An isoleucine, caught between the first and fourth helices of a 69-residue minibinder, marked the centre of the site on Protein S100 from Gouania willdenowi. Hydrophobic side chains surrounded it, with acidic residues along the rim. The structures and every effect on binding described here came from computation, not experiment.

Target sequence: MCDPCQGISETTLAIGLLYKVFHQYAASDDDKEHLSKSEVKTLLTSEIPCLFKDQNDAADQIFSDLDQNGDQKLDFPEFMTLVASLGVIFHEIFHEIEENHNENNEH

Starting binder: SRALKILLMVTLKAYIKAYREQGRTRTADLYQRFLNEVENDPEMDTNMTMTDLARRMRRYRRMVKRAAQ

A model of the two together, with the target as the first chain:
């Protein structure tokens, strides 16, 4: 009998780590299935400091736009959408960096 | 929802700052032009998919590169 989860791939590991990170920060209060505004800010500044440590109000703006129902909470699907959006943005920015490096050799 | 636009702007600002601190002014100026286009495009305030975002980012890069040449 094959165990379909035997030998965890890098993709499966990455998804599991995102799940773990979400619940690690959500566990800091009573609502362990959602991230509060402060938990989202802490998650972004701690896990993605290169983008968020020097942009103090950006996490608040992102949270406010994602929280369309006004409940001050972000669920796991919304978190995964945020992560995927950053992935697309990074992909396009890394593509631009490679083109500039090859074309004008600017350092 | 404007979350995608905000994420893009935050990312561009961080990269602009990092490139200027490294002395890579030409690259930082390219990203600044990109940021200006994002800030001024009313279509970036609409609810779009990640595929639409990627398509818009590629168009902005081409426009910025042509203007810089």
């Amino acid at each position: 009998m094959c165990d379909p989860c035997q030998g965890i791939s890098e993709t499966t590991l990455a998804i599991g780590l995102l799940y773990k990170v979400f619940h690690q920060y959500a566990a800091s209060d009573d609502d362990k299935e959602h991230l509060s505004k402060s938990e989202v800010k802490t998650l972004l500044t701690s896990e993605i400091p290169c983008l968020f440590k020097d942009q103090n109000d950006a996490a608040d703006q992102i949270f406010s736009d994602l929280d369309q129902n006004g409940d001050q909470k972000l669920d796991f699907p919304e978190f995964m959408t945020l992560v995927a959006s950053l992935g697309v943005i990074f992909h396009e920015i890394f593509h631009e960096i490679e083109e500039n490096h090859n074309e004008n050799n600017e350092h | 929802s404007r979350a995608l636009k905000i994420l893009l702007m935050v990312t561009l600002k961080a990269y602009i700052k990092a490139y200027r601190e490294q002395g890579r002014t030409r690259t930082a100026d390219l990203y600044q032009r990109f940021l200006n286009e994002v800030e001024n495009d009313p279509e970036m305030d609409t609810n779009m998919t990640m595929t639409d975002l990627a398509r818009r980012m590629r168009r902005y890069r081409r426009m910025v590169k042509r203007a810089a040449q």

That isoleucine was the target's Ile89. The binder's helix 1 lay across it and the neighbouring Phe52, Ile62 and Ile93, with its N-terminal end near the target's Asp65. Helix 4 followed the target's last helix from Ser85 to the acidic run of Glu92, Glu96 and Glu99. Each variant was made from the best design up to that point, its parent, and mutations always refer to the binder.

The binder with Ile6 to Val, Leu53 to Asn and Arg58 to Gln was expected to bind far less avidly than the parent. It could not be placed reliably on the target, so only the old contacts offered clues. Ile6 had rested against the target's Gln61 and Ile62, Leu53 had covered Ile89, and Arg58 had formed a salt bridge with Glu92. A polar amide beside Ile89 may have been costly, but the mutations could not be separated.

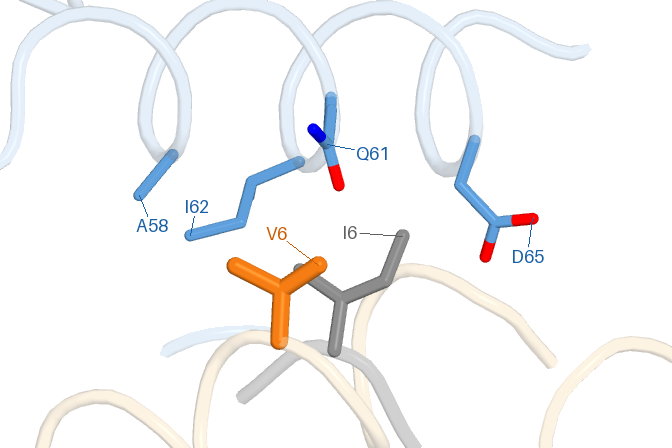
Ile6 to Val near the target's Ala58, Gln61, Ile62 and Asp65, with the old side chain gray, the new one orange and target residues blue. Here and below, any dashes link polar atoms that lie close in one sampled model; the text follows the consensus of the predictions, so the two can differ.

For the variant with Arg2 to Lys, Leu53 to Gly and Ala54 to Ile, predicted binding was about as strong as the parent's. At the tip of helix 1, Lys2 made a backbone hydrogen bond to the target's Asp65, which arginine had only grazed. In helix 4, Gly53 gave up Ile89, while position 54 moved from Glu92 to Val88. The binder's Leu4 also reached Ile89, so the hydrophobic cover may simply have been redistributed. The parent was kept.

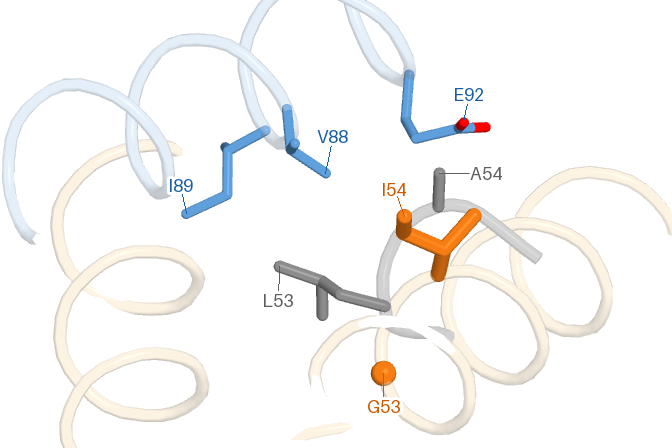
Ala54 to Ile and Leu53 to Gly beside the target's Val88, Ile89 and Glu92.

With Leu7 to Met, Arg24 to His and Leu30 to Tyr, modelled binding held roughly level. Met7 kept the leucine's contacts with the target's Ile62, Leu82 and Leu86 and added Ser85, as one flexible hydrophobic residue standing in for another might. His24, in the loop after helix 1, lost a marginal contact with Glu106, and Tyr30 in helix 2 gained a hydrogen bond to Glu96. None was carried forward.

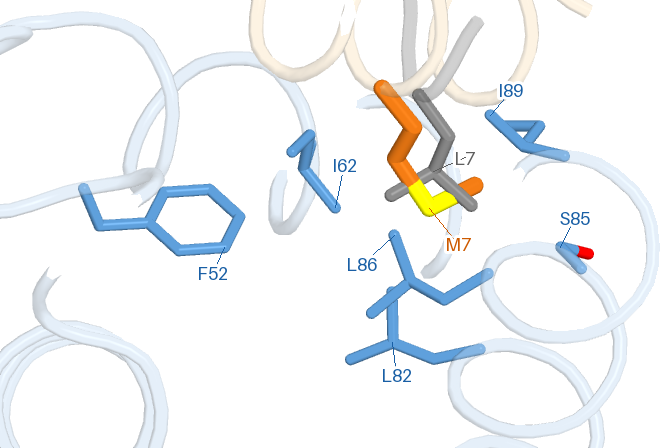
Leu7 to Met among the target's Phe52, Ile62, Leu82, Ser85, Leu86 and Ile89.

Ala3 to His, Arg58 to Leu and Lys65 to Tyr gave what was likely a far better binder than the parent. Ala3 had merely leaned on the target's Asp65 and Leu66. Histidine kept both, reached Ile62 and hydrogen-bonded to Asp65 and Ser85, a natural role for a ring that can both donate and accept. In helix 4, Leu58 gave up the salt bridge to Glu92, and Tyr65 traded one with Glu99 for a backbone hydrogen bond to Asn100. Elsewhere, the binder's Tyr15 and Tyr19 engaged Glu96, while its Leu7 left Leu82 and Leu86. His3 was the most appealing explanation, though it was not tested alone. This variant became the parent.

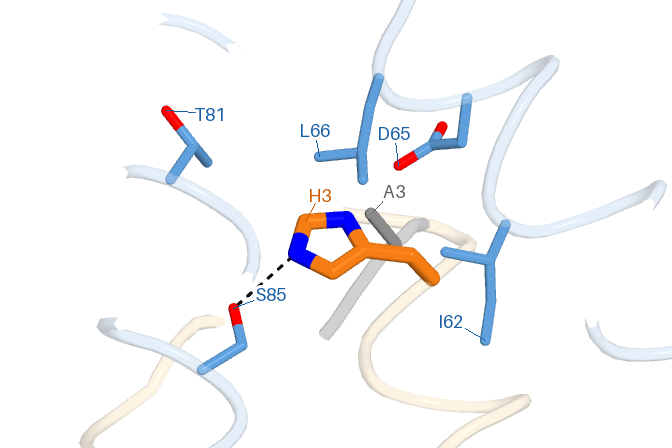
Ala3 to His with the target's Ile62, Asp65, Leu66, Thr81 and Ser85.

Ile6 to Val with Met50 to Gln brought a predicted gain in binding. Val6 touched the same target residues as the isoleucine had, Ala58, Gln61 and Ile62, so valine was evidently tolerable here. Met50, in helix 4, had lain over Ala84, Ser85 and Val88. Glutamine kept Val88 and hydrogen-bonded to Ser85, plausibly a better match for a hydroxyl at the edge of a hydrophobic patch. The binder's Leu7 also picked up Phe52. Both mutations passed into the new parent.

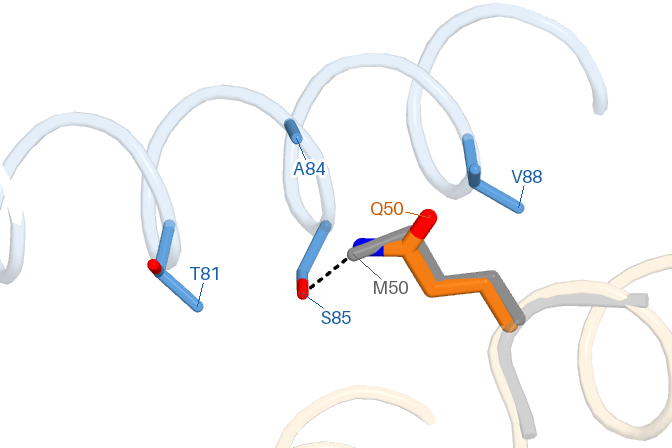
Met50 to Gln beside the target's Thr81, Ala84, Ser85 and Val88.

The combination of Val10 to Phe, Ala14 to Gly and Arg61 to His was computed to be strongly unfavorable for binding, and no trustworthy complex emerged. In helix 1, Val10 had fitted against the target's Phe52 and Gln55, and Ala14 had brushed Cys50 and Leu51. A phenyl ring could crowd that spot, and glycine could loosen the helix. Arg61, in helix 4, had bridged Glu92 and Glu99, which a shorter, mostly neutral histidine would struggle to do.

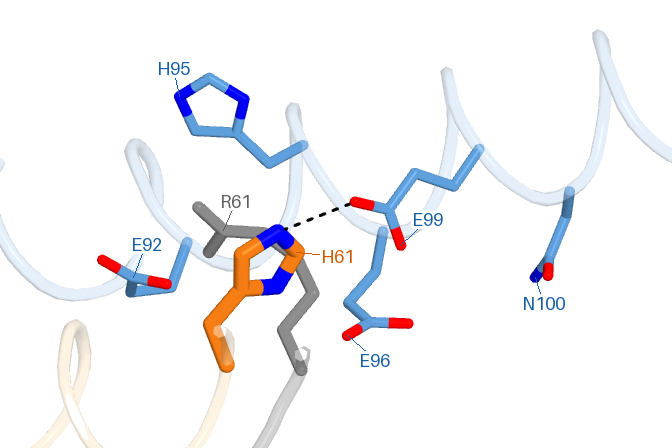
Arg61 to His facing the target's Glu92, His95, Glu96, Glu99 and Asn100.

The binder carrying Arg2 to Tyr and Pro42 to Glu was expected to bind much less tightly than the parent. Tyr2 stayed against the target's Asp65 and kept the backbone hydrogen bond, but lost arginine's hydrogen bond to Gln61 and brought no positive charge to this acidic corner. Position 42, in helix 3, had no lasting contact with the target in either form. The binder's Leu7 slid from Phe52 and Ile89 back to Leu82 and Leu86, suggesting that helix 1 had settled differently.

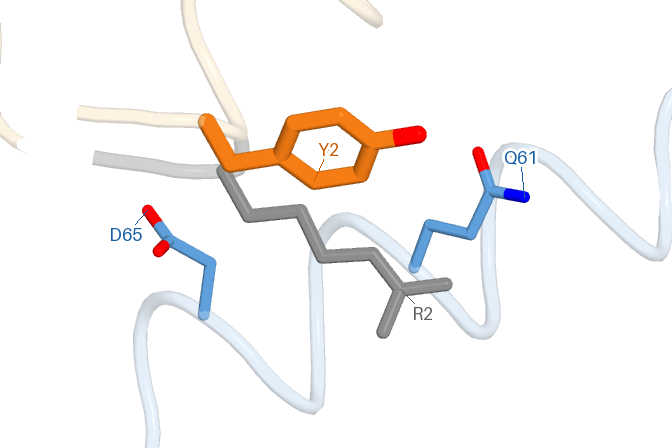
Arg2 to Tyr next to the target's Gln61 and Asp65.

For Leu7 to Ile, Leu8 to Lys and Tyr65 to Arg, the prediction was much weaker binding, with no dependable placement on the target. Leu7 had sat among the target's Phe52, Ile62, Ser85 and Ile89, where a β-branched side chain might fit poorly. Leu8 had only skimmed Ile89, but lysine would put a charge beside that hydrophobic surface. Tyr65 had been in light contact with Glu99 and Asn100, leaving the helix 1 mutations as the likelier suspects.

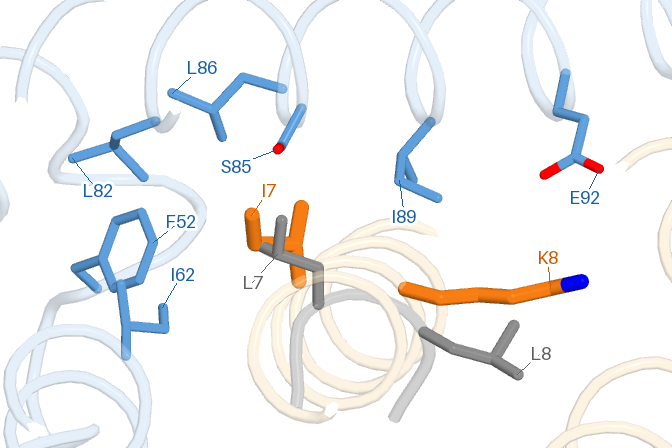
Leu7 to Ile and Leu8 to Lys near the target's Phe52, Ile62, Leu86, Ile89 and Glu92.

With Tyr15 to Ile, Tyr19 to Arg and Leu53 to Tyr, modelled binding worsened sharply. Both helix 1 tyrosines had touched the target's Glu96, Tyr19 through a hydrogen bond. Ile15 kept Ile93 but exchanged Glu96 for Phe94, and Arg19 paired with Glu98 instead. Tyr53 held Val88 but lost Ile89. The whole binder shifted, and its Tyr31 also let go of Glu96. The new salt bridge apparently could not make up for the dismantled tyrosine cluster and other losses.

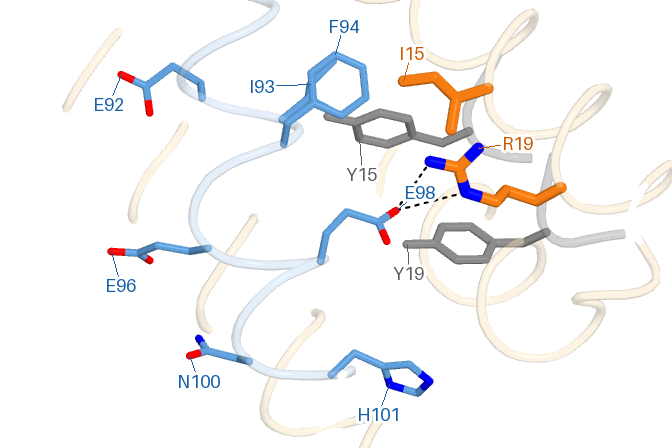
Tyr15 to Ile and Tyr19 to Arg with the target's Ile93, Phe94, Glu96, Glu98 and His101.

Leu7 to Met, Thr25 to Ile and Arg61 to Glu made for a probably much poorer binder than the parent. Met7 lost the target's Phe52 and reached Leu82 and Leu86, while position 25, in helix 2, stayed clear of the interface. Glu61 replaced the salt bridges to Glu92 and Glu99 with a negative charge close to Glu92 and Glu96. Since methionine had been tolerated in an earlier background, repulsion was the simplest reading.

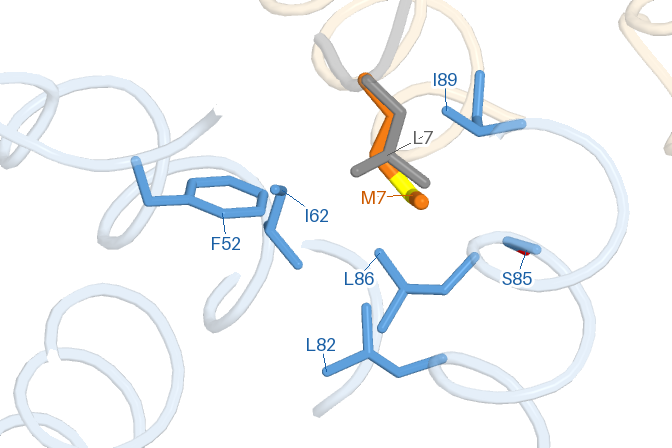
Leu7 to Met against the target's Phe52, Ile62, Leu82, Ser85, Leu86 and Ile89.

His3 to Ala, Glu37 to Arg and Gln50 to Trp produced a large predicted loss, and the binding mode became uncertain. Glu37, in helix 2, had made no persistent contact. His3 and Gln50, however, had each hydrogen-bonded to the target's Ser85, and His3 to Asp65 as well. Alanine could not supply those side-chain bonds, and tryptophan may have been too bulky for the space beside Val88.

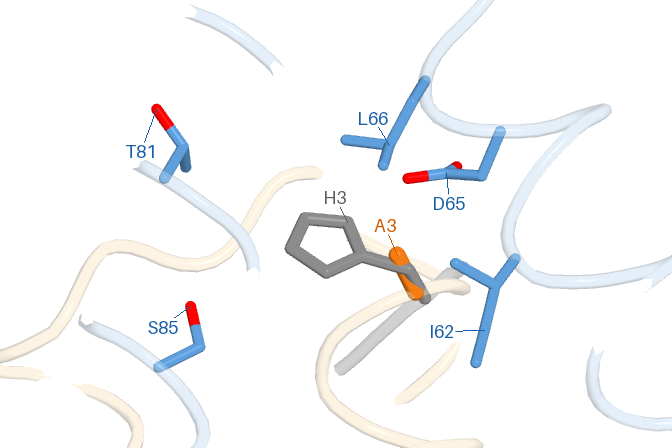
His3 to Ala with the target's Ile62, Asp65, Leu66, Thr81 and Ser85.

Leu58 to Arg with Ala68 to Gln was computed to be very unfavorable for binding. Arg58 restored the salt bridge to the target's Glu92, which leucine had hardly reached. At the end of helix 4, Gln68 lost alanine's backbone hydrogen bond to His107 and only brushed Glu103. The binder's Leu7 moved from Ser85 and Ile89 to Leu82 and Leu86, and its Tyr15 left Glu96. The local changes did not readily account for so large a drop.

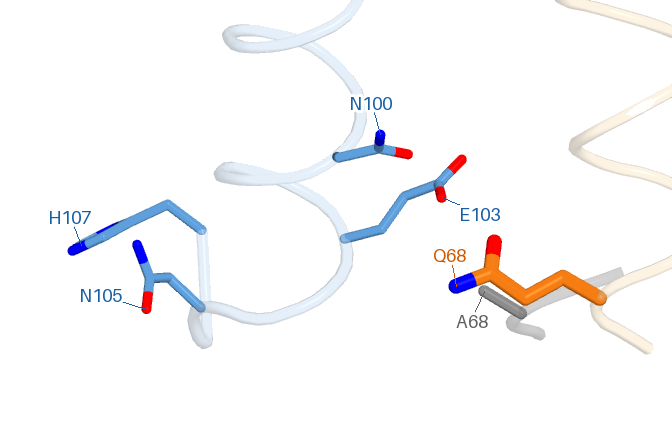
Ala68 to Gln near the target's Asn100, Glu103, Asn105 and His107.

The binder with Arg24 to Gln, Arg26 to His and Arg61 to Leu was expected to bind far more weakly than the parent, and it found no convincing position on the target. Arg26, in helix 2, had not been engaged, but Arg24 had hydrogen-bonded to the backbone of the target's Asn100. Leucine at 61 could not replace the bridges to Glu92 and Glu99. Stripping so much positive charge from a binder facing an acidic surface probably contributed.

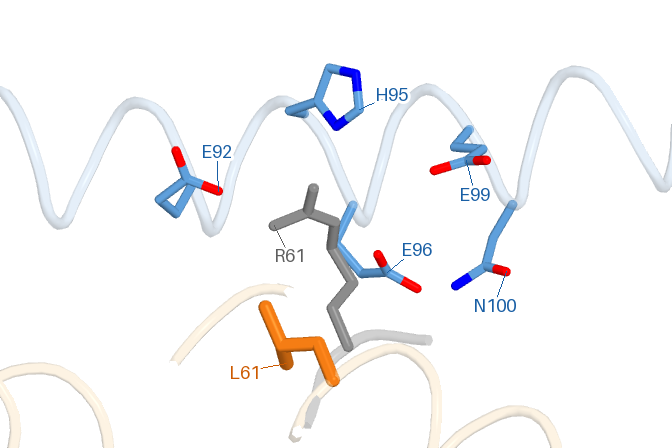
Arg61 to Leu facing the target's Glu92, His95, Glu96, Glu99 and Asn100.

For the variant with Arg24 to Met, Arg61 to Lys and Tyr65 to Arg, predicted binding was much weaker than the parent's. Met24 lost the hydrogen bond to the target's Asn100. Lys61 kept Glu92 and Glu96 but no longer reached His95, Glu99 or Asn100, and Arg65 took over the salt bridge to Glu99. Charge alone therefore seemed insufficient. The reach and broad hydrogen bonding of arginine may have mattered at 61, at 24 or at both.

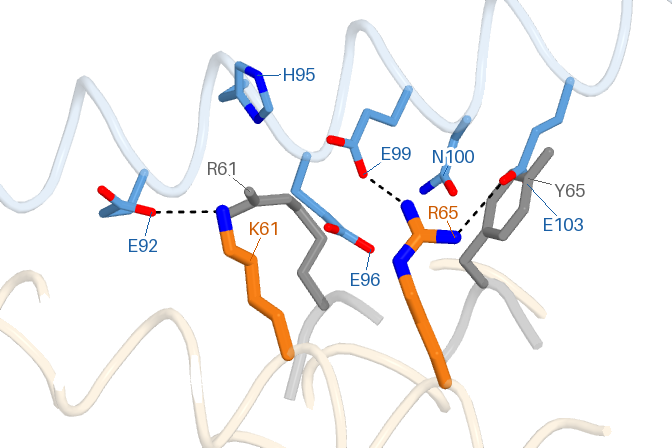
Arg61 to Lys and Tyr65 to Arg along the target's Glu92, His95, Glu96, Glu99, Asn100 and Glu103.

With Pro42 to Glu, Leu58 to Arg and Ala68 to Gln, modelled binding improved. Glu42, like the proline, stayed off the target. Arg58 only grazed the target's Glu92, as leucine had, and Gln68 exchanged the backbone bond to His107 for contact with Glu103. The same mutations at 58 and 68 had fared badly without Glu42, so that residue made the difference, although it had not rescued the Tyr2 variant. Removing a proline from helix 3 might have steadied the fold, but the contacts did not explain the gain. This variant became the parent.

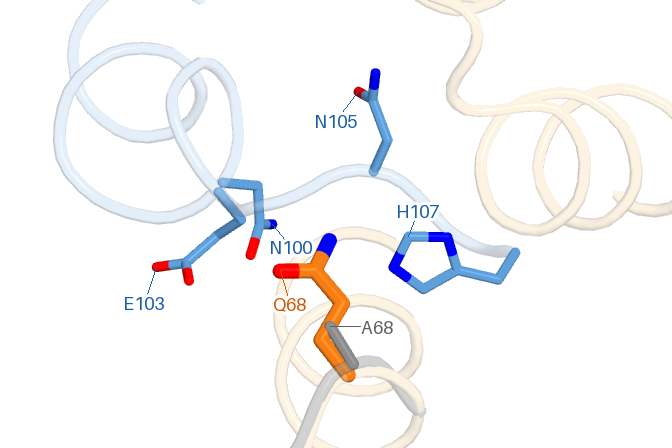
Ala68 to Gln beside the target's Asn100, Glu103, Asn105 and His107.

Leu7 to Asn, Leu53 to Phe and Met57 to Trp yielded what was likely a far poorer binder, with no reliable docked structure. All three original side chains had touched the target's Ile89, Leu7 from helix 1 and the others from helix 4. Asparagine would bring a polar amide in beside Phe52 and Ile62, and the aromatic rings may have overfilled the space around Ile89. The parent was retained.

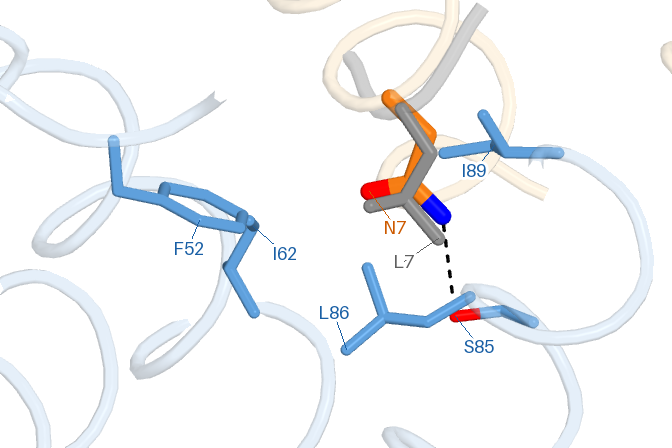
Leu7 to Asn among the target's Phe52, Ile62, Ser85, Leu86 and Ile89.

The best design overall carried Ala3 to His, Ile6 to Val, Pro42 to Glu, Met50 to Gln, Lys65 to Tyr and Ala68 to Gln, with position 58 back to arginine. It was predicted to bind far better than the starting design, through a confidently modelled interface.

Final binder: SRHLKVLLMVTLKAYIKAYREQGRTRTADLYQRFLNEVENDEEMDTNMTQTDLARRMRRYRRMVYRAQQ

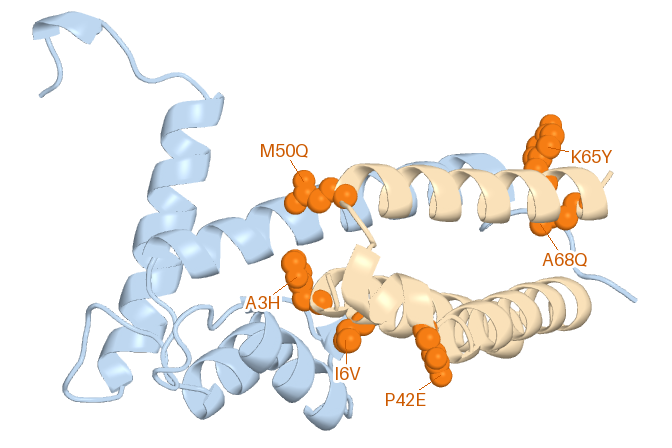
The whole final complex, with the target pale blue, the binder pale orange and the side chains that differ from the start as orange spheres.

Although mutations always came in groups, the predictions favored a recognizable pattern. The target's Phe52, Ile62, Val88 and Ile89 were best served by moderately sized, nonaromatic hydrophobic residues at binder positions 6, 7, 10, 53 and 57, with Leu7 seated against Phe52 and Ile89. Around that core, the favored designs offered hydrogen bonds: His3 to the target's Asp65 and Ser85, Gln50 to Ser85, and Tyr19 and Tyr31 to Glu96, with Tyr15 alongside. The acidic end of the site suited arginine, with the binder's Arg61 spanning Glu92 and Glu99 and its Arg24 reaching the backbone of Asn100 and His101.

The predictions argued against polar or bulky aromatic residues in the core, and against replacing Arg61, especially with an acid. They also gave little reason to chase extra salt bridges, which repeatedly failed to compensate for disturbing the rest of the interface.